A tryptophan is the most distinctive residue at this site on the target, an effector-binding domain-containing protein. It sits on a β-strand, with hydrophobic helix residues and charged loops nearby. The binder is a nanobody, numbered sequentially rather than by an antibody scheme. Every structure and outcome here comes from computation, not measurement.

Target: MRFHSDELTAVRRGHLVPEQLEDWVPSACAVVAEHLRHHGIAPTGYPFARWHPLPGGVIEAEAGFPVRAPIANTGEIEASSLPAGPVLAVWHTDPDEKLPLSYHAVQDWLETEEAVATGDSWEIYHDLPTCYRVGTRIEIVQPILFPTASPHRN

Starting nanobody: QVQLVESGGGLVQAGGTLKLSCAASGSTGSFYLLAWYRQAPGKQRELVASITSSGSTNYADSVKGRFTISKDNAENTLYLRMNSLKPEDTAVYYCKAESGFGKFDFDYWGQGTQVTVSS

Backbone model:
Amino acid sequence: MRFHSDELTAVRRGHLVPEQLEDWVPSACAVVAEHLRHHGIAPTGYPFARWHPLPGGVIEAEAGFPVRAPIANTGEIEASSLPAGPVLAVWHTDPDEKLPLSYHAVQDWLETEEAVATGDSWEIYHDLPTCYRVGTRIEIVQPILFPTASPHRN
Amino acid sequence: QVQLVESGGGLVQAGGTLKLSCAASGSTGSFYLLAWYRQAPGKQRELVASITSSGSTNYADSVKGRFTISKDNAENTLYLRMNSLKPEDTAVYYCKAESGFGKFDFDYWGQGTQVTVSS
């Protein structure tokens, strides 16, 4: 568990079905990287992706890079952010292990520690240069909170 | 869109050799597991061999020592070399790829290739 600072990002968004994410995420990161390079903006960290389920089996996804200052929106590339606060970080480093097992570990931890998720998780891809699954060092970051100590009355 | 296309099946005499291929297309080709399955008439589909992303292999007891699974990452192709073939190896052979993204799992199957081993 660690504390995440407010983090500004530059992202591309998409509305996808889950099967499309494997191709879409690296492409989105590449588009954002080229945009940042063209404008002389250095990323402040590794590429990431975050997604939200929508009705009808559609996912709203965002992928891109953290940045030092808000970028100008272009309709294709947008300014966004990742929330500050306590987070659980889980590493996925085994290329043969299915990634959902790491998400199960997040859920088990939440139940054991009586913590609640405060928003969607995101994945940080530590193995450059581009591909979602080239290399295996993926950091899953789940924002959390601890709602209460046990309430007592005398 | 991932598509798997098997080839290399056919008719062969007992004791013979075949090499099956499975070409993957339509995706980055990043799979957790690639496998060969087979289904004889009237039987359930069974695992023959598998190979992980890191290259670890697994074989059904009935084919150990006779079959070899391998892959070519550059060509995105899975192979099954089958030696010392027996009539009981007669089946449709299917390629399977296990993939996923985030918390989602996806399985992909080929259409199959017929292997017939005559006595």

The nanobody's CDR3 puts Phe101 against that tryptophan, target Trp51, while CDR2 meets the target loop at Pro95 and Asp96. Edited residues are always the binder's, and their contact partners are the target's. Each design is made from, and compared with, the best so far, called the parent.

### Design 1: Three CDR3 positions

The edits are Gly100 to Ser, Lys103 to Tyr and Asp107 to Glu. Gly100 hydrogen-bonds through its backbone to Arg133, Lys103 rests on the target's own Tyr103, and Asp107 has no lasting partner. Predicted affinity increases, and this design becomes the parent.

Ser100 lies against Pro100 and hydrogen-bonds to the Leu99 backbone. The new tyrosine touches target Tyr103 and Trp51, hydrogen-bonding to the latter, while Glu107 stays free. Elsewhere, binder Asp105 gains a salt bridge to Lys98, and binder Tyr32 loses its bond to Arg133. A polar-tipped ring plausibly suits this aromatic patch, but the edits share the credit.

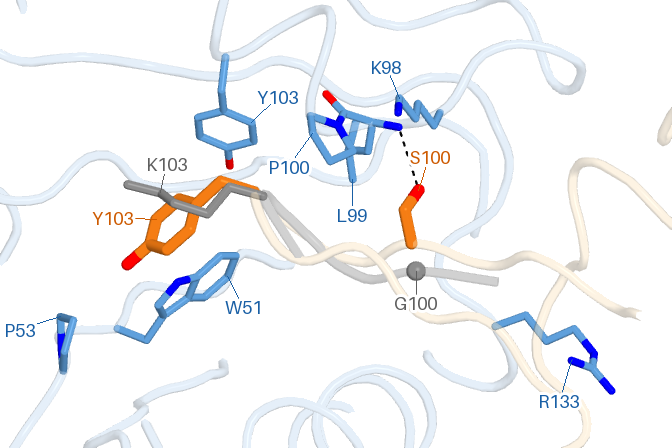
Lys103 to Tyr and Gly100 to Ser near target Trp51, Leu99, Pro100 and Tyr103, with old side chains gray, new ones orange and target residues blue. In every panel, a dashed line is a polar contact in that particular model; the text counts only contacts that most of the models share.

### Design 2: Proline and glutamate

Thr28, which hydrogen-bonds to Arg133, goes to Pro, and binder Tyr103, the new partner of Trp51, goes to Glu. The calculation suggests essentially unchanged binding, so the parent stays.

Pro28 makes no lasting contact. Glu103 stops packing against Trp51 but keeps the hydrogen bond and still touches target Tyr103, hinting that the bond may matter more than the ring.

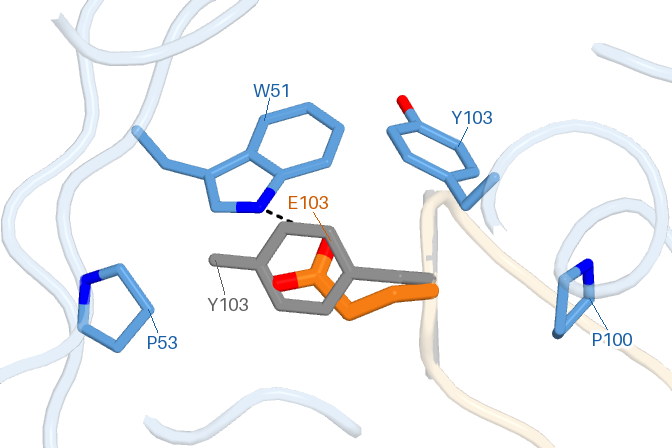
Binder Tyr103 to Glu beside target Trp51 and Tyr103.

### Design 3: Three aromatics

The edits are Tyr32 to Lys, Phe101 to Leu and Tyr103 to Phe. Tyr32 lies against Asp96 and Lys98, Phe101 against Leu21, Glu22, Val25, Trp51 and Val134, and binder Tyr103 bonds to Trp51. Bearing these edits, the nanobody is predicted to bind far less strongly.

No reliable pose emerges. Leucine offers less surface, phenylalanine lacks the bonding hydroxyl, and lysine may repel Lys98, so any could contribute.

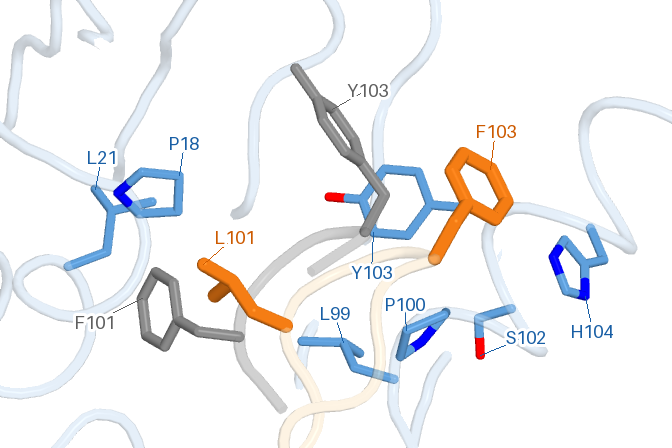
Phe101 to Leu and Tyr103 to Phe, overlaid on the parent's pose near target Leu21, Pro100 and Tyr103.

### Design 4: Two serines

Ser53 goes to Asn and Ser99 to Arg. Ser53 touches Pro95 and bonds through its backbone to Asp96, while Ser99 only grazes Glu22. The modelled interaction is largely undisturbed, and the parent is kept.

Asn53 preserves both contacts. Arg99 forms a salt bridge with Glu22 and a hydrogen bond to the Glu19 backbone. Perhaps these barely repay the cost of immobilizing and desolvating arginine.

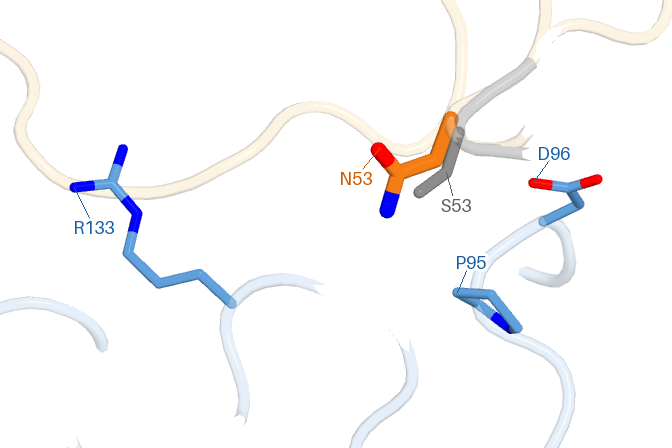
Ser53 to Asn beside target Pro95 and Asp96.

### Design 5: Isoleucine and glycine

Ser30, whose backbone hydrogen-bonds to Glu22, goes to Ile, and Ser53, at Pro95 and Asp96, goes to Gly. The pair greatly weakens predicted binding.

The pose is too uncertain to read. Both old hydrogen bonds use the backbone, so branched isoleucine or flexible glycine may be disturbing loop shape.

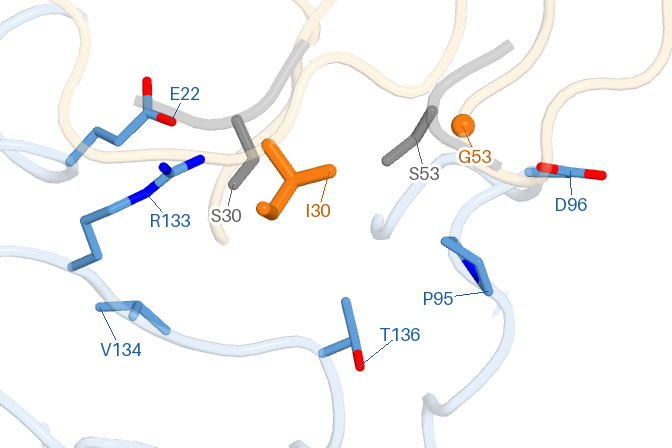
Ser30 to Ile and Ser53 to Gly with target Glu22, Pro95 and Asp96.

### Design 6: Along CDR3

The edits are Ser99 to Ala, Asp105 to Leu and Phe106 to Leu. Ser99 brushes Glu22, Asp105 pairs with Lys98, and Phe106 covers Pro18 and Glu19. The computed verdict on binding is strongly unfavorable.

No dependable pose results. Leucine cannot form the salt bridge, and probably covers proline less well than a flat ring does.

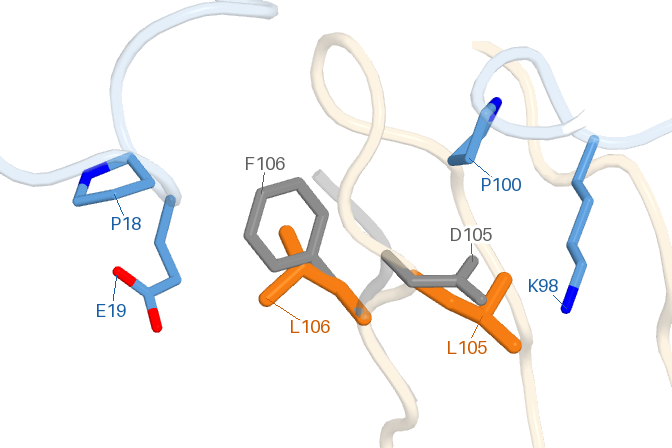
Asp105 to Leu and Phe106 to Leu, overlaid on the parent's pose near target Pro18, Glu19 and Lys98.

### Design 7: Three ring substitutions

Gly102 goes to Pro, Tyr103 to Trp and Phe106 to His. Gly102 lightly touches Trp51, Leu99, Pro100, Glu123 and target Tyr103, binder Tyr103 bonds to Trp51, and Phe106 covers Pro18 and Glu19. Predicted affinity falls sharply.

Without a trustworthy pose, the reasons are guesses: proline restricts the backbone, tryptophan adds bulk, and histidine is less hydrophobic.

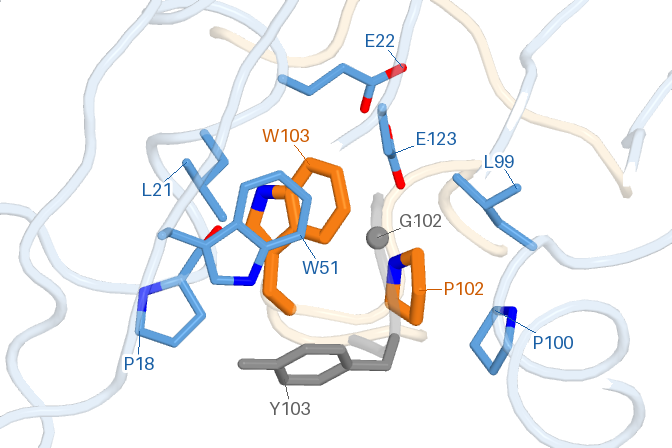
Gly102 to Pro and Tyr103 to Trp, overlaid on the parent's pose near target Trp51, Leu99 and Pro100.

### Design 8: A threonine and two phenylalanines

The edits are Thr52 to His, Phe101 to Val and Phe104 to Met. Thr52 hydrogen-bonds to Asp96, and both phenylalanines press on Leu21 and Trp51, with Phe104 also reaching Pro18. Modelling suggests much poorer binding.

The pose shifts. Val101 moves to Pro18, Leu21, Trp51 and Ile59, and Met104 to Pro53 and Ile59. His52 hardly reaches Asp96, and binder Ser53 loses its contacts. Smaller side chains may underfill the hydrophobic patch, though CDR2's loosened grip could matter as much.

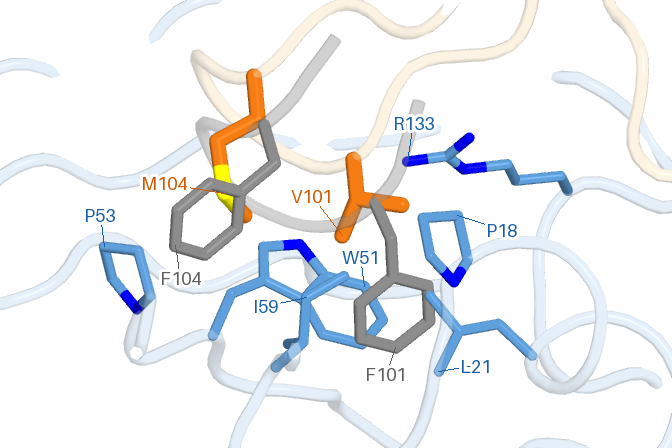
Phe101 to Val and Phe104 to Met near target Leu21, Trp51 and Ile59, with the parent overlaid on the new pose.

### Design 9: CDR1 and position 103

Thr28, bonded to Arg133, goes to Asp. Leu33, with no regular partner, goes to Tyr, and binder Tyr103, on Trp51, goes to Ala. With these edits, the nanobody is expected to bind much less strongly.

No convincing pose is found. Alanine cannot supply the side-chain bond to Trp51, but the CDR1 edits may also contribute.

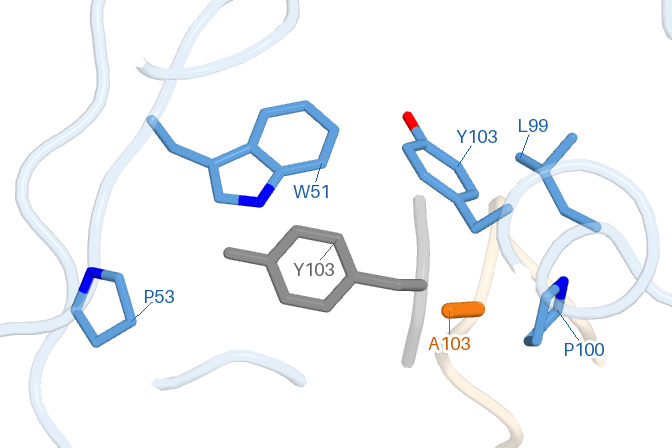
Binder Tyr103 to Ala, overlaid on the parent's pose near target Trp51 and Tyr103.

### Design 10: Moving a ring

The edits are Ser100 to Gly, Gly102 to Phe and Tyr103 to Ala. Ser100 holds Leu99 and Pro100, Gly102 skims the surface around Trp51, and binder Tyr103 bonds to that tryptophan. Together they severely undermine the predicted interaction.

Phe102 reaches Leu21, Ala49, Trp51, Glu123 and target Tyr103, but binder Phe101 loses Trp51 and Val134. Gly100 and Ala103 lack their predecessors' hydrogen bonds. The new ring seems to compete with Phe101 for space.

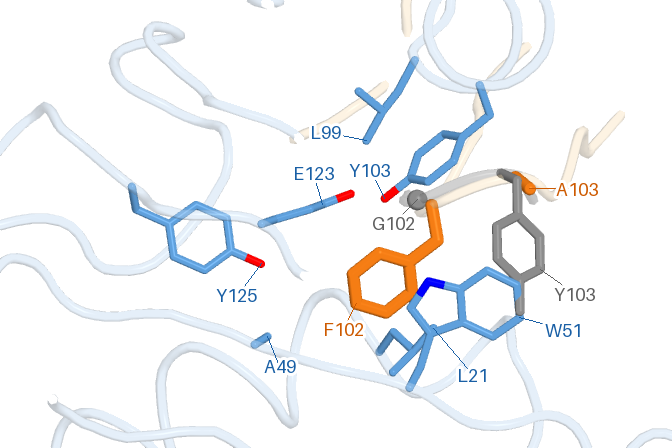
Gly102 to Phe and Tyr103 to Ala among target Leu21, Ala49, Trp51 and Glu123.

### Design 11: Relocating an aspartate

Thr52, bonded to Asp96, goes to Asp. Asp105, paired with Lys98, goes to Ser, and Phe106, over Pro18 and Glu19, goes to Leu. These edits weaken predicted binding by a wide margin.

The pose is unresolved. Asp52 would likely repel Asp96, and as in design 6, both the Lys98 pairing and the ring at 106 are gone.

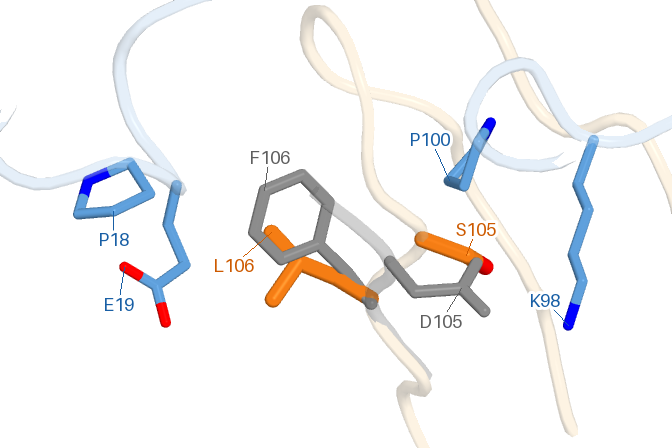
Asp105 to Ser and Phe106 to Leu, overlaid on the parent's pose near target Pro18, Glu19 and Lys98.

### Design 12: Glycine and tryptophan

Ser54, which bonds to Asp96 through backbone and side chain, goes to Gly, and binder Tyr103, on Trp51, goes to Trp. The predicted verdict is very unfavorable.

There is no credible pose to inspect. Glycine removes a hydroxyl from Asp96, and tryptophan probably cannot reproduce tyrosine's bond to Trp51.

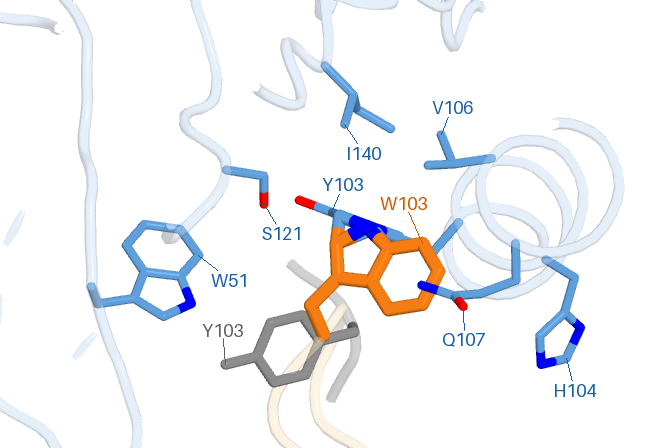
Binder Tyr103 to Trp with target Trp51, Tyr103 and Gln107.

### Design 13: Longer polar side chains

Ser54, bonded to Asp96, goes to Arg, and Ser100, against Leu99 and Pro100, goes to Gln. Computed affinity decreases, and the parent stands.

Gln100 keeps serine's contacts and adds Lys98 and Arg133. Arg54 touches Pro95 and Asp96 but loses the hydrogen bonds and forms no salt bridge, while binder Ser53 also lets go. Arginine may fit poorly this close to the loop, despite its complementary charge.

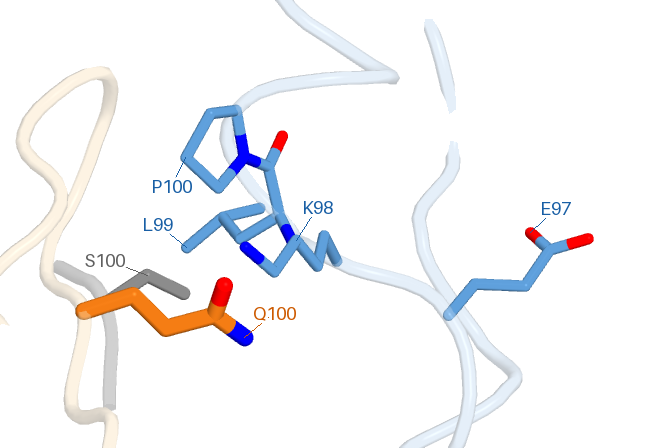
Ser100 to Gln beside target Lys98, Leu99 and Pro100.

### Design 14: Two CDR2 serines

Ser53, at Pro95 and Asp96, goes to Ala, and Ser56, which has no consistent partner, goes to Arg. The calculation suggests better binding, making this the new parent.

Ala53 retains the packing and the backbone bond, neither of which needs a hydroxyl. Arg56 adds a salt bridge to Asp96, plausibly reaching in without crowding the existing bonds. Neither edit is tested alone.

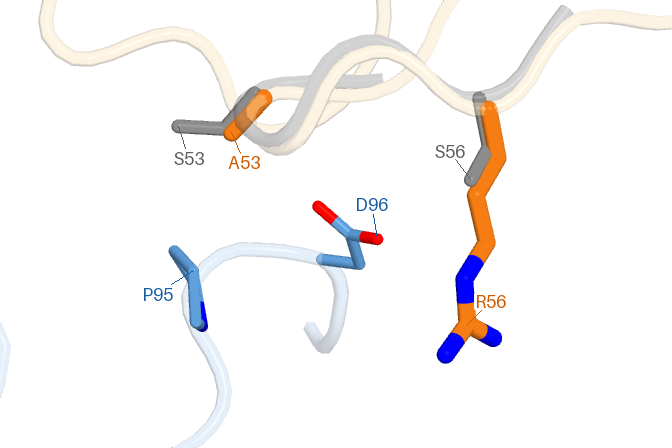
Ser53 to Ala and Ser56 to Arg at target Pro95 and Asp96.

### Design 15: Two histidines and a lysine

The edits are Ser30 to His, Ala53 to Lys and Ser54 to His. Ser30 bonds to Glu22, Ala53 touches Pro95, and both Ala53 and Ser54 bond to Asp96. So edited, the nanobody is predicted to bind far more weakly.

Lys53 and His54 keep the Asp96 bonds, and Lys53 adds one to the Arg133 backbone. His30 loses its bond and only brushes Glu22 and Tyr132. The contacts don't explain so large a drop.

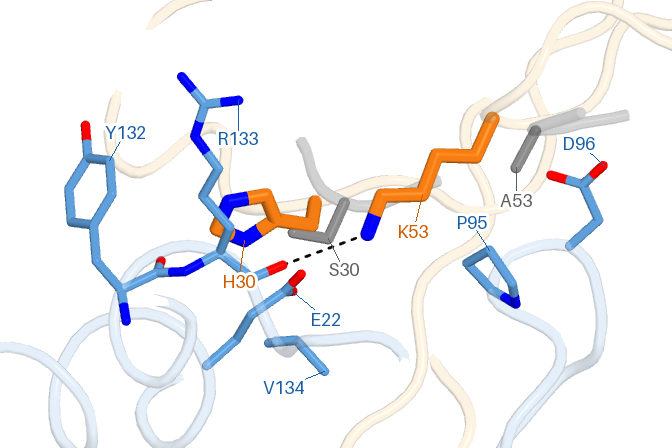
Ala53 to Lys and Ser30 to His near target Glu22, Asp96, Tyr132 and Arg133.

### Design 16: Isoleucine and arginine

Ser30, bonded to Glu22, goes to Ile, and Asp105, paired with Lys98, goes to Arg. The modelled interaction is badly undermined.

Ile30 loses the bond and scarcely touches Tyr132. Arg105 sits against Lys98, likely turning attraction into repulsion.

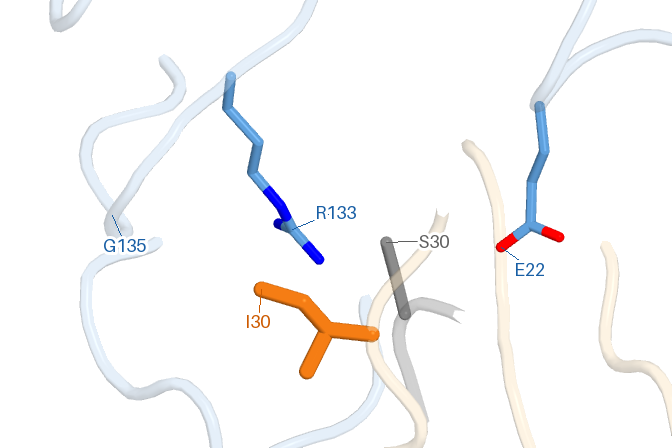
Ser30 to Ile near target Glu22 and Arg133.

### What this target wants

The best overall is design 14, carrying Gly100 to Ser, Lys103 to Tyr, Asp107 to Glu, Ser53 to Ala and Ser56 to Arg. It is predicted to bind far better than the starting nanobody, with moderate confidence in the modelled interface.

Its sequence: QVQLVESGGGLVQAGGTLKLSCAASGSTGSFYLLAWYRQAPGKQRELVASITASGRTNYADSVKGRFTISKDNAENTLYLRMNSLKPEDTAVYYCKAESSFGYFDFEYWGQGTQVTVSS

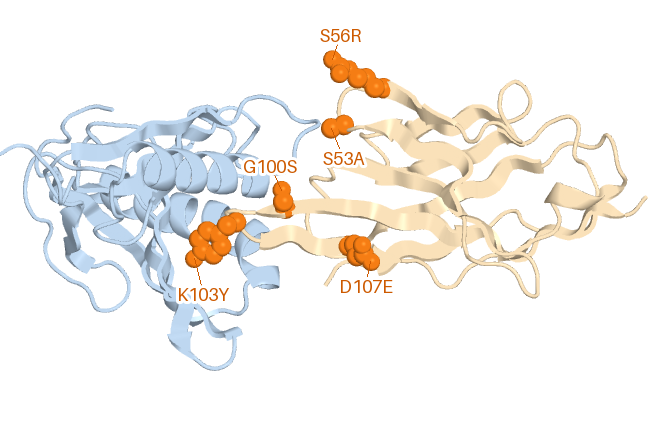
The final complex, with the target pale blue, the binder pale orange and side chains that differ from the start as orange spheres.

Since edits always come in groups, advice on single positions is inference. In CDR3, the predictions favor phenylalanines at 101, 104 and 106 over the target's Pro18, Leu21 and Trp51 surface. They also favor glycine at 102, a partner for Trp51's hydrogen bond at 103 (tyrosine, with glutamate tolerated), serine at 100 by the Leu99 backbone, and aspartate at 105 facing Lys98.

Around target Asp96, they favor small hydroxyl residues at binder 52 and 54, alanine at 53, and arginine reaching in from 56. In CDR1, they favor keeping Ser30 by target Glu22 and Tyr32 against target Lys98.

Avoid shrinking the phenylalanines, adding bulk at 30, 54 or 102, and placing like charges beside target Asp96 or Lys98. Extra contacts elsewhere do not reliably improve predicted binding, especially when they displace existing ones.